# Mutations in a minibinder against a Kosmotoga HTH gntR-type domain-containing protein

The target was the HTH gntR-type domain-containing protein from Kosmotoga.

Target sequence: MIIISSTNPDPFYKQIKDQIKREIISGRLKPNTRLPSVRALAKELNVSVITTKRAYADLEKEGLITTHQGQGTYVAEVNTELLKEQKLKELQQEIIKLMEIARELSIDPEEVIQIVKKWGGKK

Starting binder: SLADVLYDVLDIYERTGNVDILYARISNYPPEYREIVRSVIRFMEGTGDLDRIDEFIEDILDAEAQ

A model of the two together, with the target as the first chain:
Amino acid sequence: MIIISSTNPDPFYKQIKDQIKREIISGRLKPNTRLPSVRALAKELNVSVITTKRAYADLEKEGLITTHQGQGTYVAEVNTELLKEQKLKELQQEIIKLMEIARELSIDPEEVIQIVKKWGGKK
Amino acid sequence: SLADVLYDVLDIYERTGNVDILYARISNYPPEYREIVRSVIRFMEGTGDLDRIDEFIEDILDAEAQ
Repeated sequence: MIIISSTNPDPFYKQIKDQIKREIISGRLKPNTRLPSVRALAKELNVSVITTKRAYADLEKEGLITTHQGQGTYVAEVNTELLKEQKLKELQQEIIKLMEIARELSIDPEEVIQIVKKWGGKK
Repeated sequence: SLADVLYDVLDIYERTGNVDILYARISNYPPEYREIVRSVIRFMEGTGDLDRIDEFIEDILDAEAQ
């Protein structure tokens, strides 16, 4: 289920794109799963068709979905291990940014590890 | 590009439903696009129907692509 929010600072098209991408990378949306048309999705979410078209165009540019004219839009044949590897690289970049903040506050790396242990299980 | 500008206009409208915010922001867009943006805002003001707004924007973008 896609949930968009006006309180999220991201534009609606990006919220839609990121949620679909997350479902594909996690494996909850499997390759060759049929997605709603841009118009059907726009009606479901109460947003402009332009917004869903833009989200789908970005996903297609990233190779995550494929549109077959006259047949619909489908999750692309992707190697989920490669997608997970890409996501792990993004996680590594976020950790680097986090450690930069820690250094600015003179927080020892071991102390950062304790913070992760304390907060890392929260959902 | 004109598409990027009109997409930004649409996003603000979808999030706020408030054309006054859009009018206040016209000067943030490139001068060559401001009259087109004003036309889109006026159309939004006359209708709250996203389907009609989509058609109006797509017509503008199609005309530019020709």

All structures and binding outcomes here were computed, and none was measured.

## Aspartate in place of Tyr7, glutamate in place of Asp11

Both mutations lay in the binder's first helix. Tyr7 had packed against the target's Ile50 and Arg54, while Asp11 touched target Pro11 and hydrogen-bonded to the backbone of Phe12. The mutant was predicted to bind worse than its parent, the starting design, and had no reliable placement. Bringing a charge near the nonpolar Ile50 may have been costly, as may lengthening the side chain that reached the target's backbone.

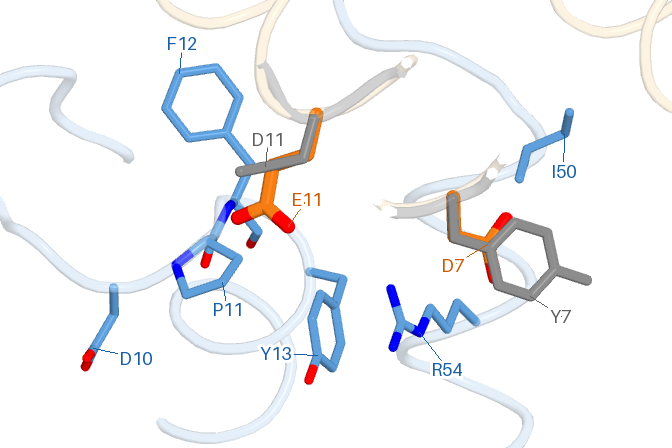
Aspartate at 7 and glutamate at 11, overlaid on the parent's pose near target Phe12, Ile50 and Arg54, with old side chains gray, new ones orange and target residues blue. These views use one predicted model apiece and draw its polar contacts as dashes; only those that persist from model to model count as bonds in the text.

## Arginine in place of Tyr7, isoleucine in place of Leu10

Binder Tyr7 and Leu10 shared the target's Ile50, with Leu10 also resting on Ser48. Predicted binding was worse, and the complex was uncertain. Arginine would have set a positive charge beside the target's Arg54, a plausible source of repulsion.

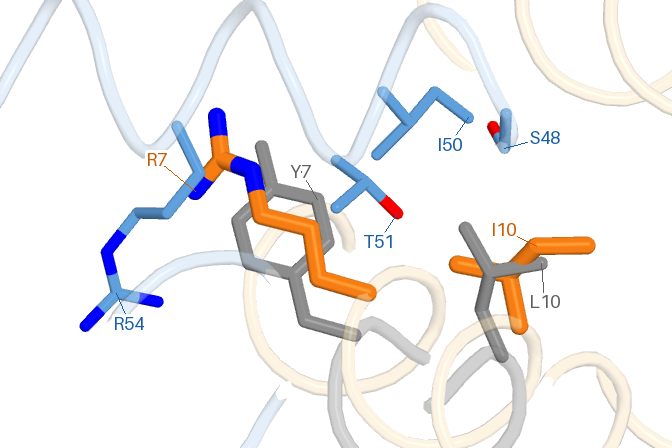
Arginine at 7 and isoleucine at 10 near target Ser48, Ile50 and Arg54.

## Tyrosine in place of Leu10, serine in place of Asp54

Like Leu10, Asp54 in the binder's fourth helix packed on target Ser48 and Ile50. It also hydrogen-bonded to Ser48 and the Val49 backbone. This mutant was predicted to bind worse, with no dependable pose. Tyrosine may have been too bulky here, although its effect could not be separated from serine's.

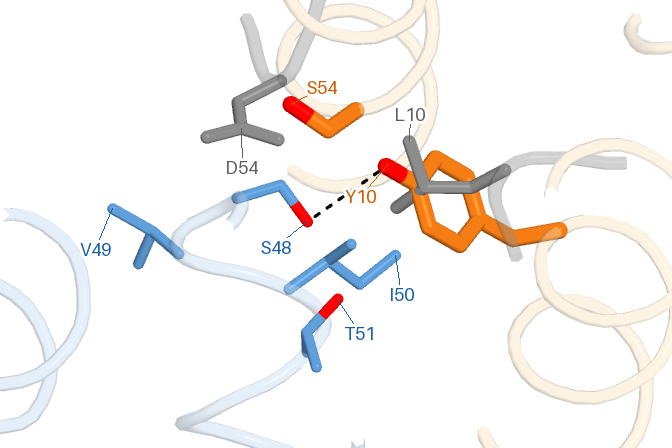
Tyrosine at 10 and serine at 54 near target Ser48, Val49 and Ile50.

## Phenylalanine in place of Tyr7, alanine in place of Arg34

Binder Tyr7 lay against target Ile50 and Arg54, whereas Arg34, in the third helix, made no lasting contact with the target. The pair was predicted to bind worse and could not be placed with confidence. The contacts did not explain this, since phenylalanine preserved the ring and removed only a hydroxyl.

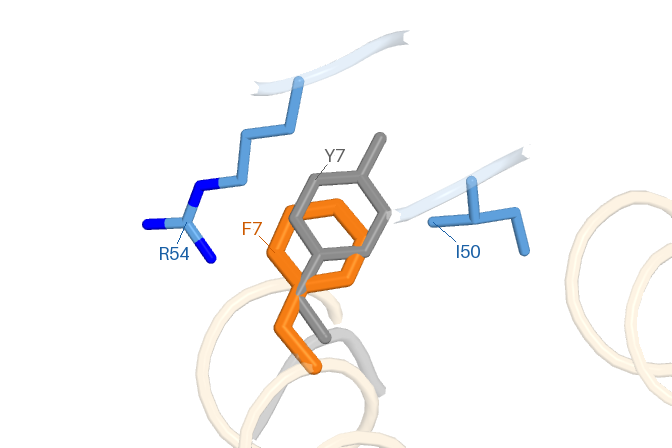
Phenylalanine at 7 beside target Ile50 and Arg54.

## Methionine in place of Arg15 and of Leu61

Arg15, in the binder's first helix, hydrogen-bonded to the backbone of target Ser6, Asn8 and Asp10 and packed on Phe12. Leu61, in the fourth, had no steady contact. The mutant was predicted to bind better and became the parent.

Met15 packed on target Asp10, Pro11 and Phe12, while Met61 remained disengaged. Binder Asp11 traded its hydrogen bond to the Phe12 backbone for a salt bridge with target Arg54. A flexible, nonpolar side chain probably suited the proline and phenylalanine rings, though neither methionine was tested alone.

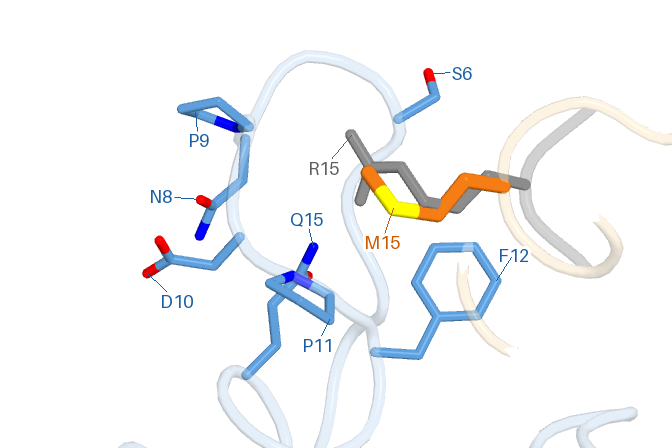
Methionine in place of Arg15 near target Ser6, Asp10, Pro11 and Phe12.

## Methionine in place of Leu10, threonine in place of Asp54

Both binder residues had packed on target Ser48 and Ile50, and Asp54 hydrogen-bonded to Ser48 and the Val49 backbone. The prediction was for far worse binding, without a trustworthy pose. Methionine's extra length or threonine's branch near the backbone may have fitted this shared patch poorly.

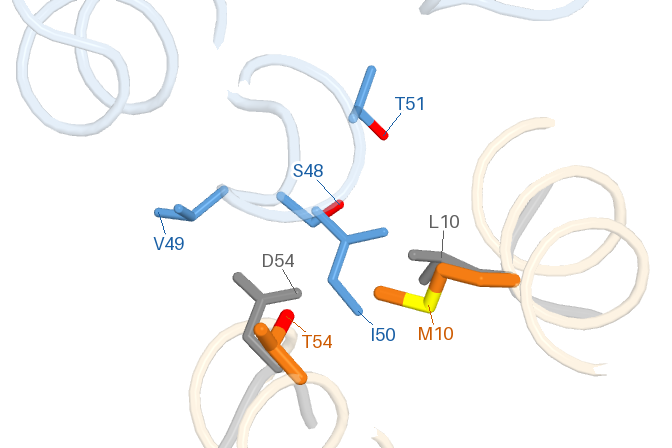
Methionine at 10 and threonine at 54 near target Ser48, Val49 and Ile50.

## Glutamate in place of Ala3, glycine in place of Asp54

Ala3, early in the binder's first helix, had no consistent contact, while Asp54 still lay against target Ser48, Val49 and Ile50. This mutant was predicted to bind better, and both mutations were carried forward.

Glu3 formed a salt bridge with target Arg54, and Gly54 only grazed Ser48 and Ile50. Binder Tyr7 and Leu10 left Ile50, with Tyr7 gaining target Tyr13. Binder Asp11 left Pro11, packed on Phe12 and recovered its hydrogen bond to that residue's backbone. The new charge pair, the room freed by glycine, or both may have let the helices settle differently. The hydrogen bonds of Asp54 were evidently dispensable.

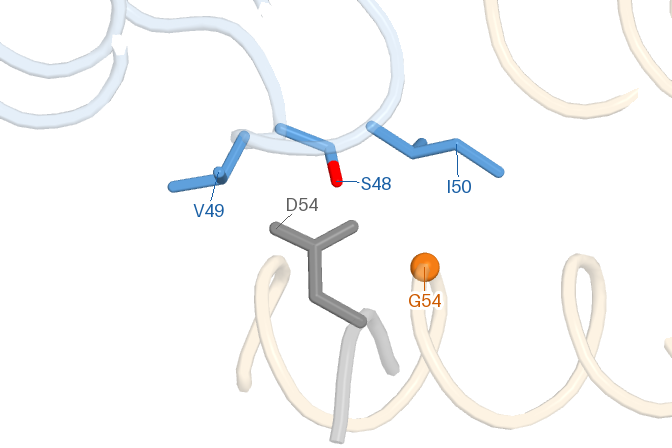
Glycine in place of Asp54 near target Ser48, Val49 and Ile50.

## Methionine in place of Glu14, valine in place of Asp51

In the new parent, first-helix Glu14 packed on target Val47 and hydrogen-bonded to Thr51 and the Ser48 backbone. Fourth-helix Asp51 formed a salt bridge with target Arg39. The mutant was predicted to bind far worse, and its position was unresolved. Both acids gave way to nonpolar side chains, perhaps leaving polar target groups without partners.

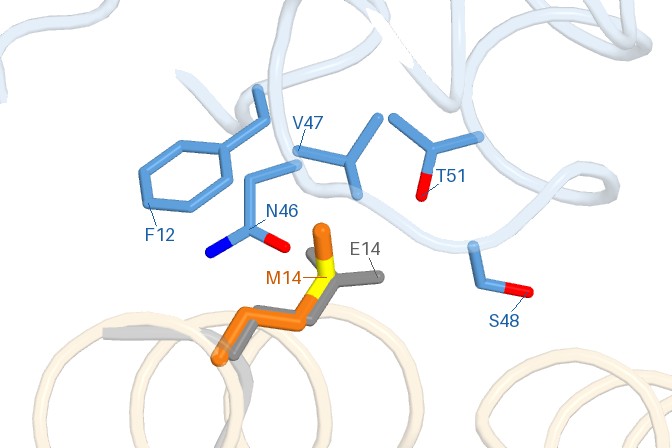
Methionine in place of Glu14, overlaid on the parent's pose near target Val47, Ser48 and Thr51.

## Aspartate in place of Glu14, isoleucine in place of Glu58

Binder Glu14 reached target Val47, Ser48 and Thr51. Glu58, in the fourth helix, packed on target Ile50 and paired with Lys53. Far worse binding was predicted, and no convincing pose emerged. Isoleucine could not keep the salt bridge, and the shorter aspartate may have held its charge short of hydrogen-bonding partners.

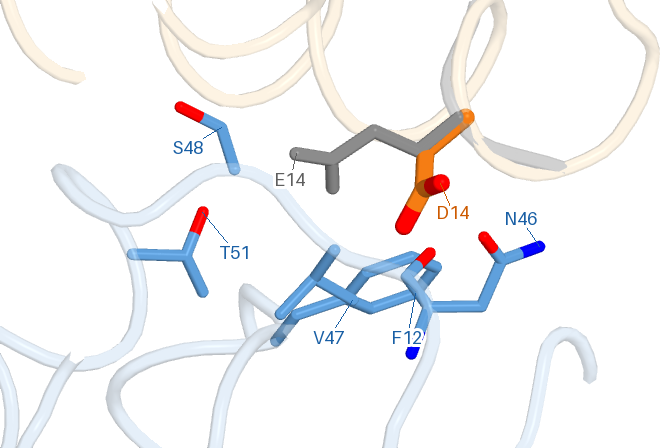
Aspartate in place of Glu14, overlaid on the parent's pose near target Val47, Ser48 and Thr51.

## Aspartate in place of Glu14, tryptophan in place of Met61

The same shortening of Glu14, beside target Ser48 and Thr51, accompanied a mutation of binder Met61, which now brushed target Ile50. This pair was also predicted to bind far worse, with an uncertain placement. The repeat cast suspicion on aspartate, though tryptophan might have crowded the interface's edge.

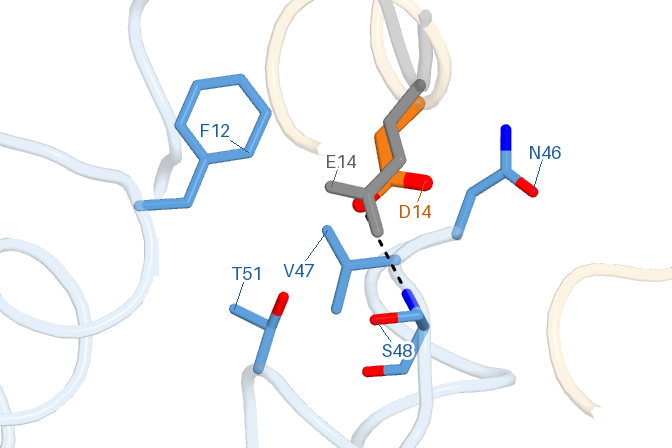
Aspartate in place of Glu14 near target Val47, Ser48 and Thr51.

## Tryptophan in place of Tyr7, lysine in place of Ile57

Binder Tyr7 packed on target Tyr13 and Arg54, and fourth-helix Ile57 lightly touched Ile50. The mutant was predicted to bind far worse and lacked a reliable pose. The larger ring may not have fitted, and lysine added positive charge facing a target helix that already carried Lys53 and Arg54.

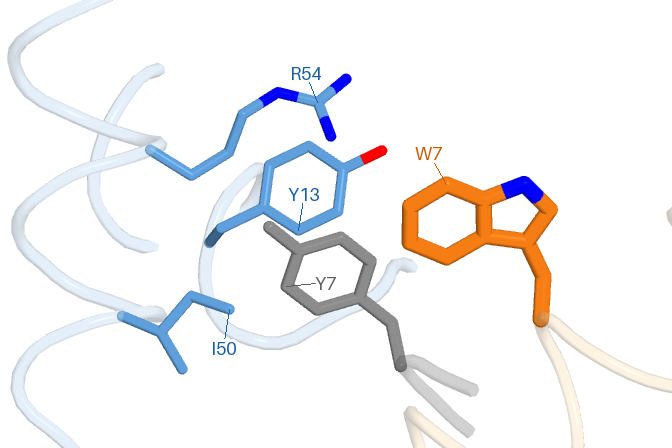
Tryptophan in place of Tyr7, overlaid on the parent's pose near target Tyr13, Ile50 and Arg54.

## Isoleucine in place of Leu10, tyrosine in place of Glu14

Binder Leu10 rested on target Ser48, and Glu14 engaged Val47, Ser48 and Thr51. Predicted binding was worse, so the parent was kept.

Ile10 packed on target Ile50, as binder Tyr7 and Ile57 now did. Tyr14 lay along the target's Asn46–Ser48 loop and hydrogen-bonded to the Val47 backbone. However, binder Leu50 lost its packing on Val47 and the hydrogen bond from its own backbone to Ser48. The bulky ring may have gained its contacts at the fourth helix's expense.

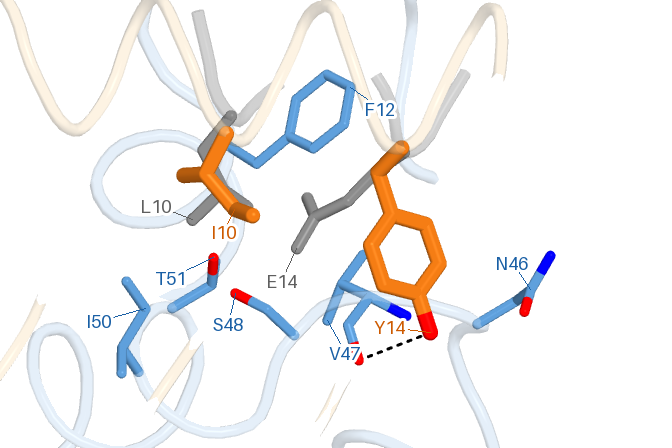
Isoleucine at 10 and tyrosine at 14 near target Asn46, Val47, Ser48 and Ile50.

## Arginine in place of Met15, glutamate in place of Asp51

Binder Met15 by now packed on target Ser6 and Phe12, while Asp51 paired with target Arg39. The mutant was predicted to bind far worse, with no credible placement. Restoring arginine undid part of an earlier favorable pair, consistent with a preference for methionine, but the longer acid at 51 could also have contributed.

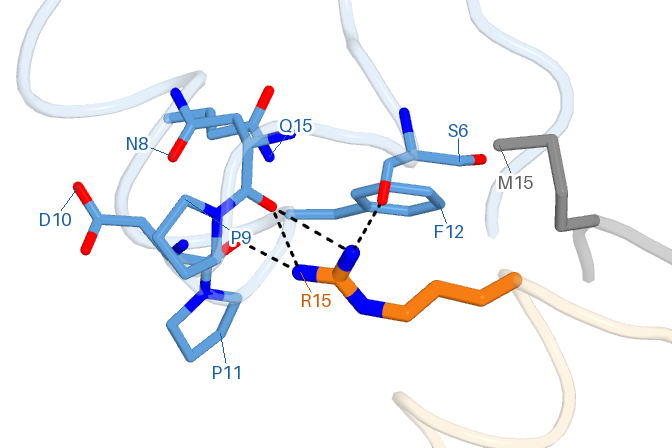
Arginine in place of Met15 near target Ser6, Pro11 and Phe12.

## Isoleucine in place of Tyr7, leucine in place of Asp11

Binder Tyr7 lay on target Tyr13 and Arg54, and Asp11 both packed on Phe12 and hydrogen-bonded to its backbone. Binding was predicted to be far worse, and the pose was doubtful. Leucine's side chain could not accept that hydrogen bond, and isoleucine lacked a flat ring for packing, so either loss may have mattered.

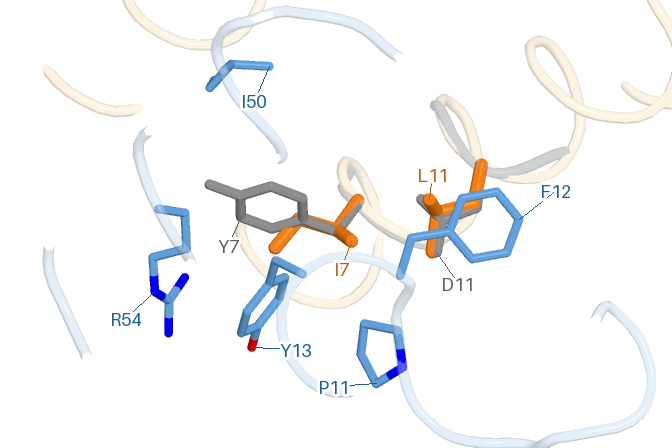
Isoleucine at 7 and leucine at 11, overlaid on the parent's pose near target Phe12, Tyr13 and Arg54.

## Tryptophan in place of Tyr7, valine in place of Asp11

These mutations altered the same binder contacts, Tyr7 with target Tyr13 and Arg54 and Asp11 with Phe12. Again the mutant was predicted to bind far worse and could not be placed reliably. Valine may have left the target's backbone unpaired, while tryptophan remained suspect for its size.

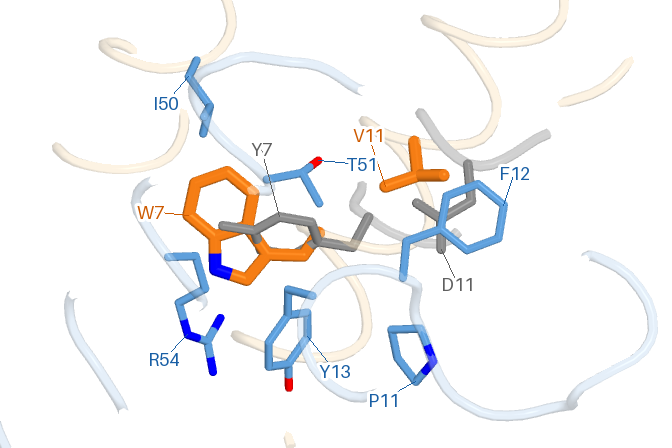
Tryptophan at 7 and valine at 11 near target Phe12, Tyr13 and Arg54.

## Asparagine in place of Glu3, aspartate in place of Glu14

Binder Glu3 held the salt bridge to target Arg54, and Glu14 hydrogen-bonded to Thr51 and the Ser48 backbone. Far worse binding was predicted, with no settled pose. Neutral asparagine gave up the charge pair. Aspartate at 14 had now fared badly alongside three different mutations, which suggested that it was itself unfavorable.

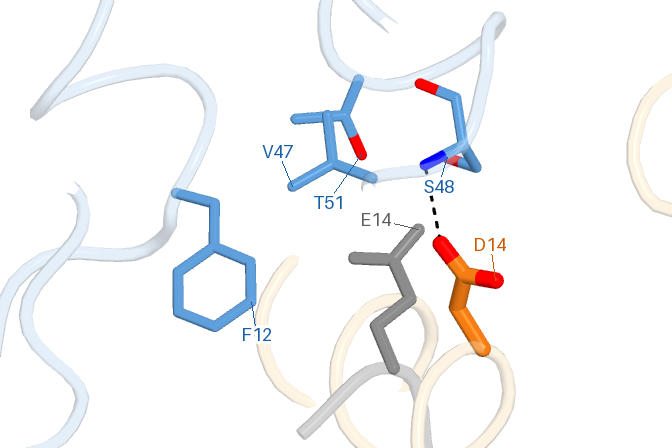
Aspartate in place of Glu14 near target Phe12, Val47, Ser48 and Thr51.

## Phenylalanine in place of Tyr7, threonine in place of Glu14

Binder Tyr7 packed on target Tyr13 and Arg54, while Glu14 touched Val47 and hydrogen-bonded to Ser48 and Thr51. The mutant was predicted to bind far better and became the parent.

Phe7 kept both of tyrosine's partners and added target Ile50. Thr14 packed on target Phe12 and Val47 without glutamate's hydrogen bonds, and binder Asp51 gained one to the target's Val49 backbone. A compact, uncharged residue probably fitted these nonpolar neighbors without the cost of burying an acid. Phenylalanine had earlier appeared in a mutant predicted to bind worse, so its value may have depended on context, and neither mutation could be credited alone.

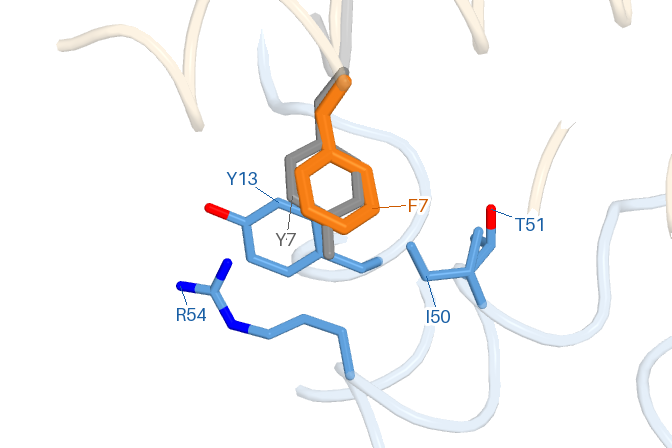
Phenylalanine in place of Tyr7 near target Tyr13, Ile50 and Arg54.

## Phenylalanine in place of Glu3, isoleucine in place of Leu50

Binder Glu3 paired with target Arg54. Leu50, in the fourth helix, packed on target Val47 and Ser48 and hydrogen-bonded to Ser48 through its own backbone. This mutant was predicted to bind worse and was not kept. Ile50 in the binder preserved leucine's contacts, but Phe3 found no steady partner, making the lost salt bridge the likelier cause.

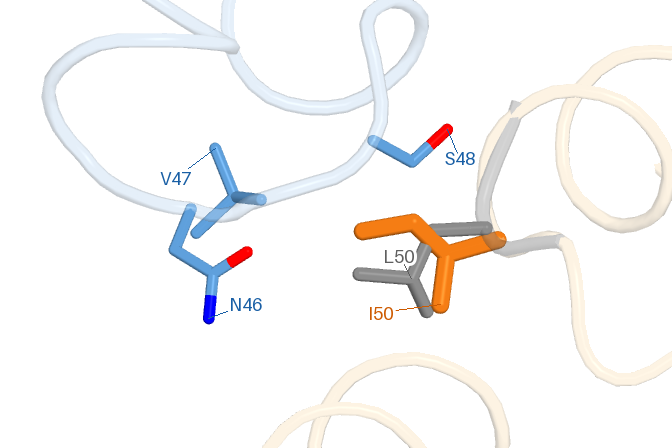
Isoleucine in place of Leu50 near target Asn46, Val47 and Ser48.

## The resulting design and the target's preferences

The best design carried Glu3, Phe7, Thr14, Met15, Gly54 and Met61. It was predicted to bind far better than the starting binder, and its interface was modelled with confidence.

Final binder: SLEDVLFDVLDIYTMTGNVDILYARISNYPPEYREIVRSVIRFMEGTGDLDRIGEFIEDIMDAEAQ

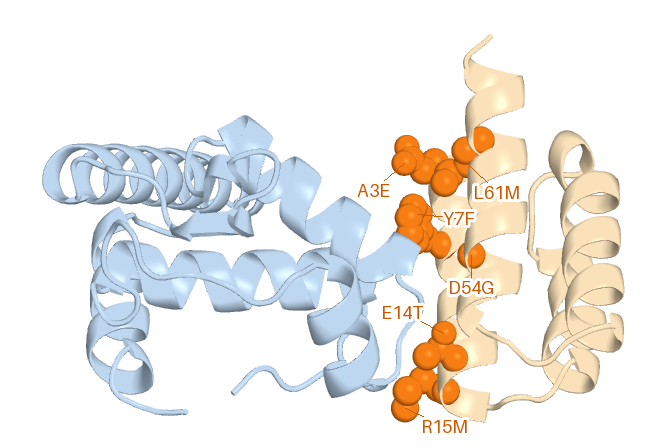
The final complex, with the target pale blue, the binder pale orange and side chains that differ from the start as orange spheres.

On the binder's first helix, the predictions favored an acid at 3 for target Arg54, a phenylalanine-sized ring at 7 against Tyr13, Ile50 and Arg54, and leucine at 10 on Ser48. Around the target's Phe12, they favored aspartate at 11 to bond with the backbone, compact threonine at 14 reaching Val47, and methionine at 15 reaching Ser6.

On the fourth helix, the favored arrangement placed leucine at 50 against the target's Val47–Ser48 loop, aspartate at 51 by the Val49 backbone and glycine at 54. Glutamate at 58 paired with target Lys53 and, with Met61, packed on Ile50.

The predictions disfavored mutants with charged, aliphatic or oversized residues at 7, substitutes for Leu10 or Asp11, or aspartate, methionine or tyrosine at 14, as well as those that removed the acids at 3, 51 or 58. Because mutations always came in pairs, each individual preference remained an inference.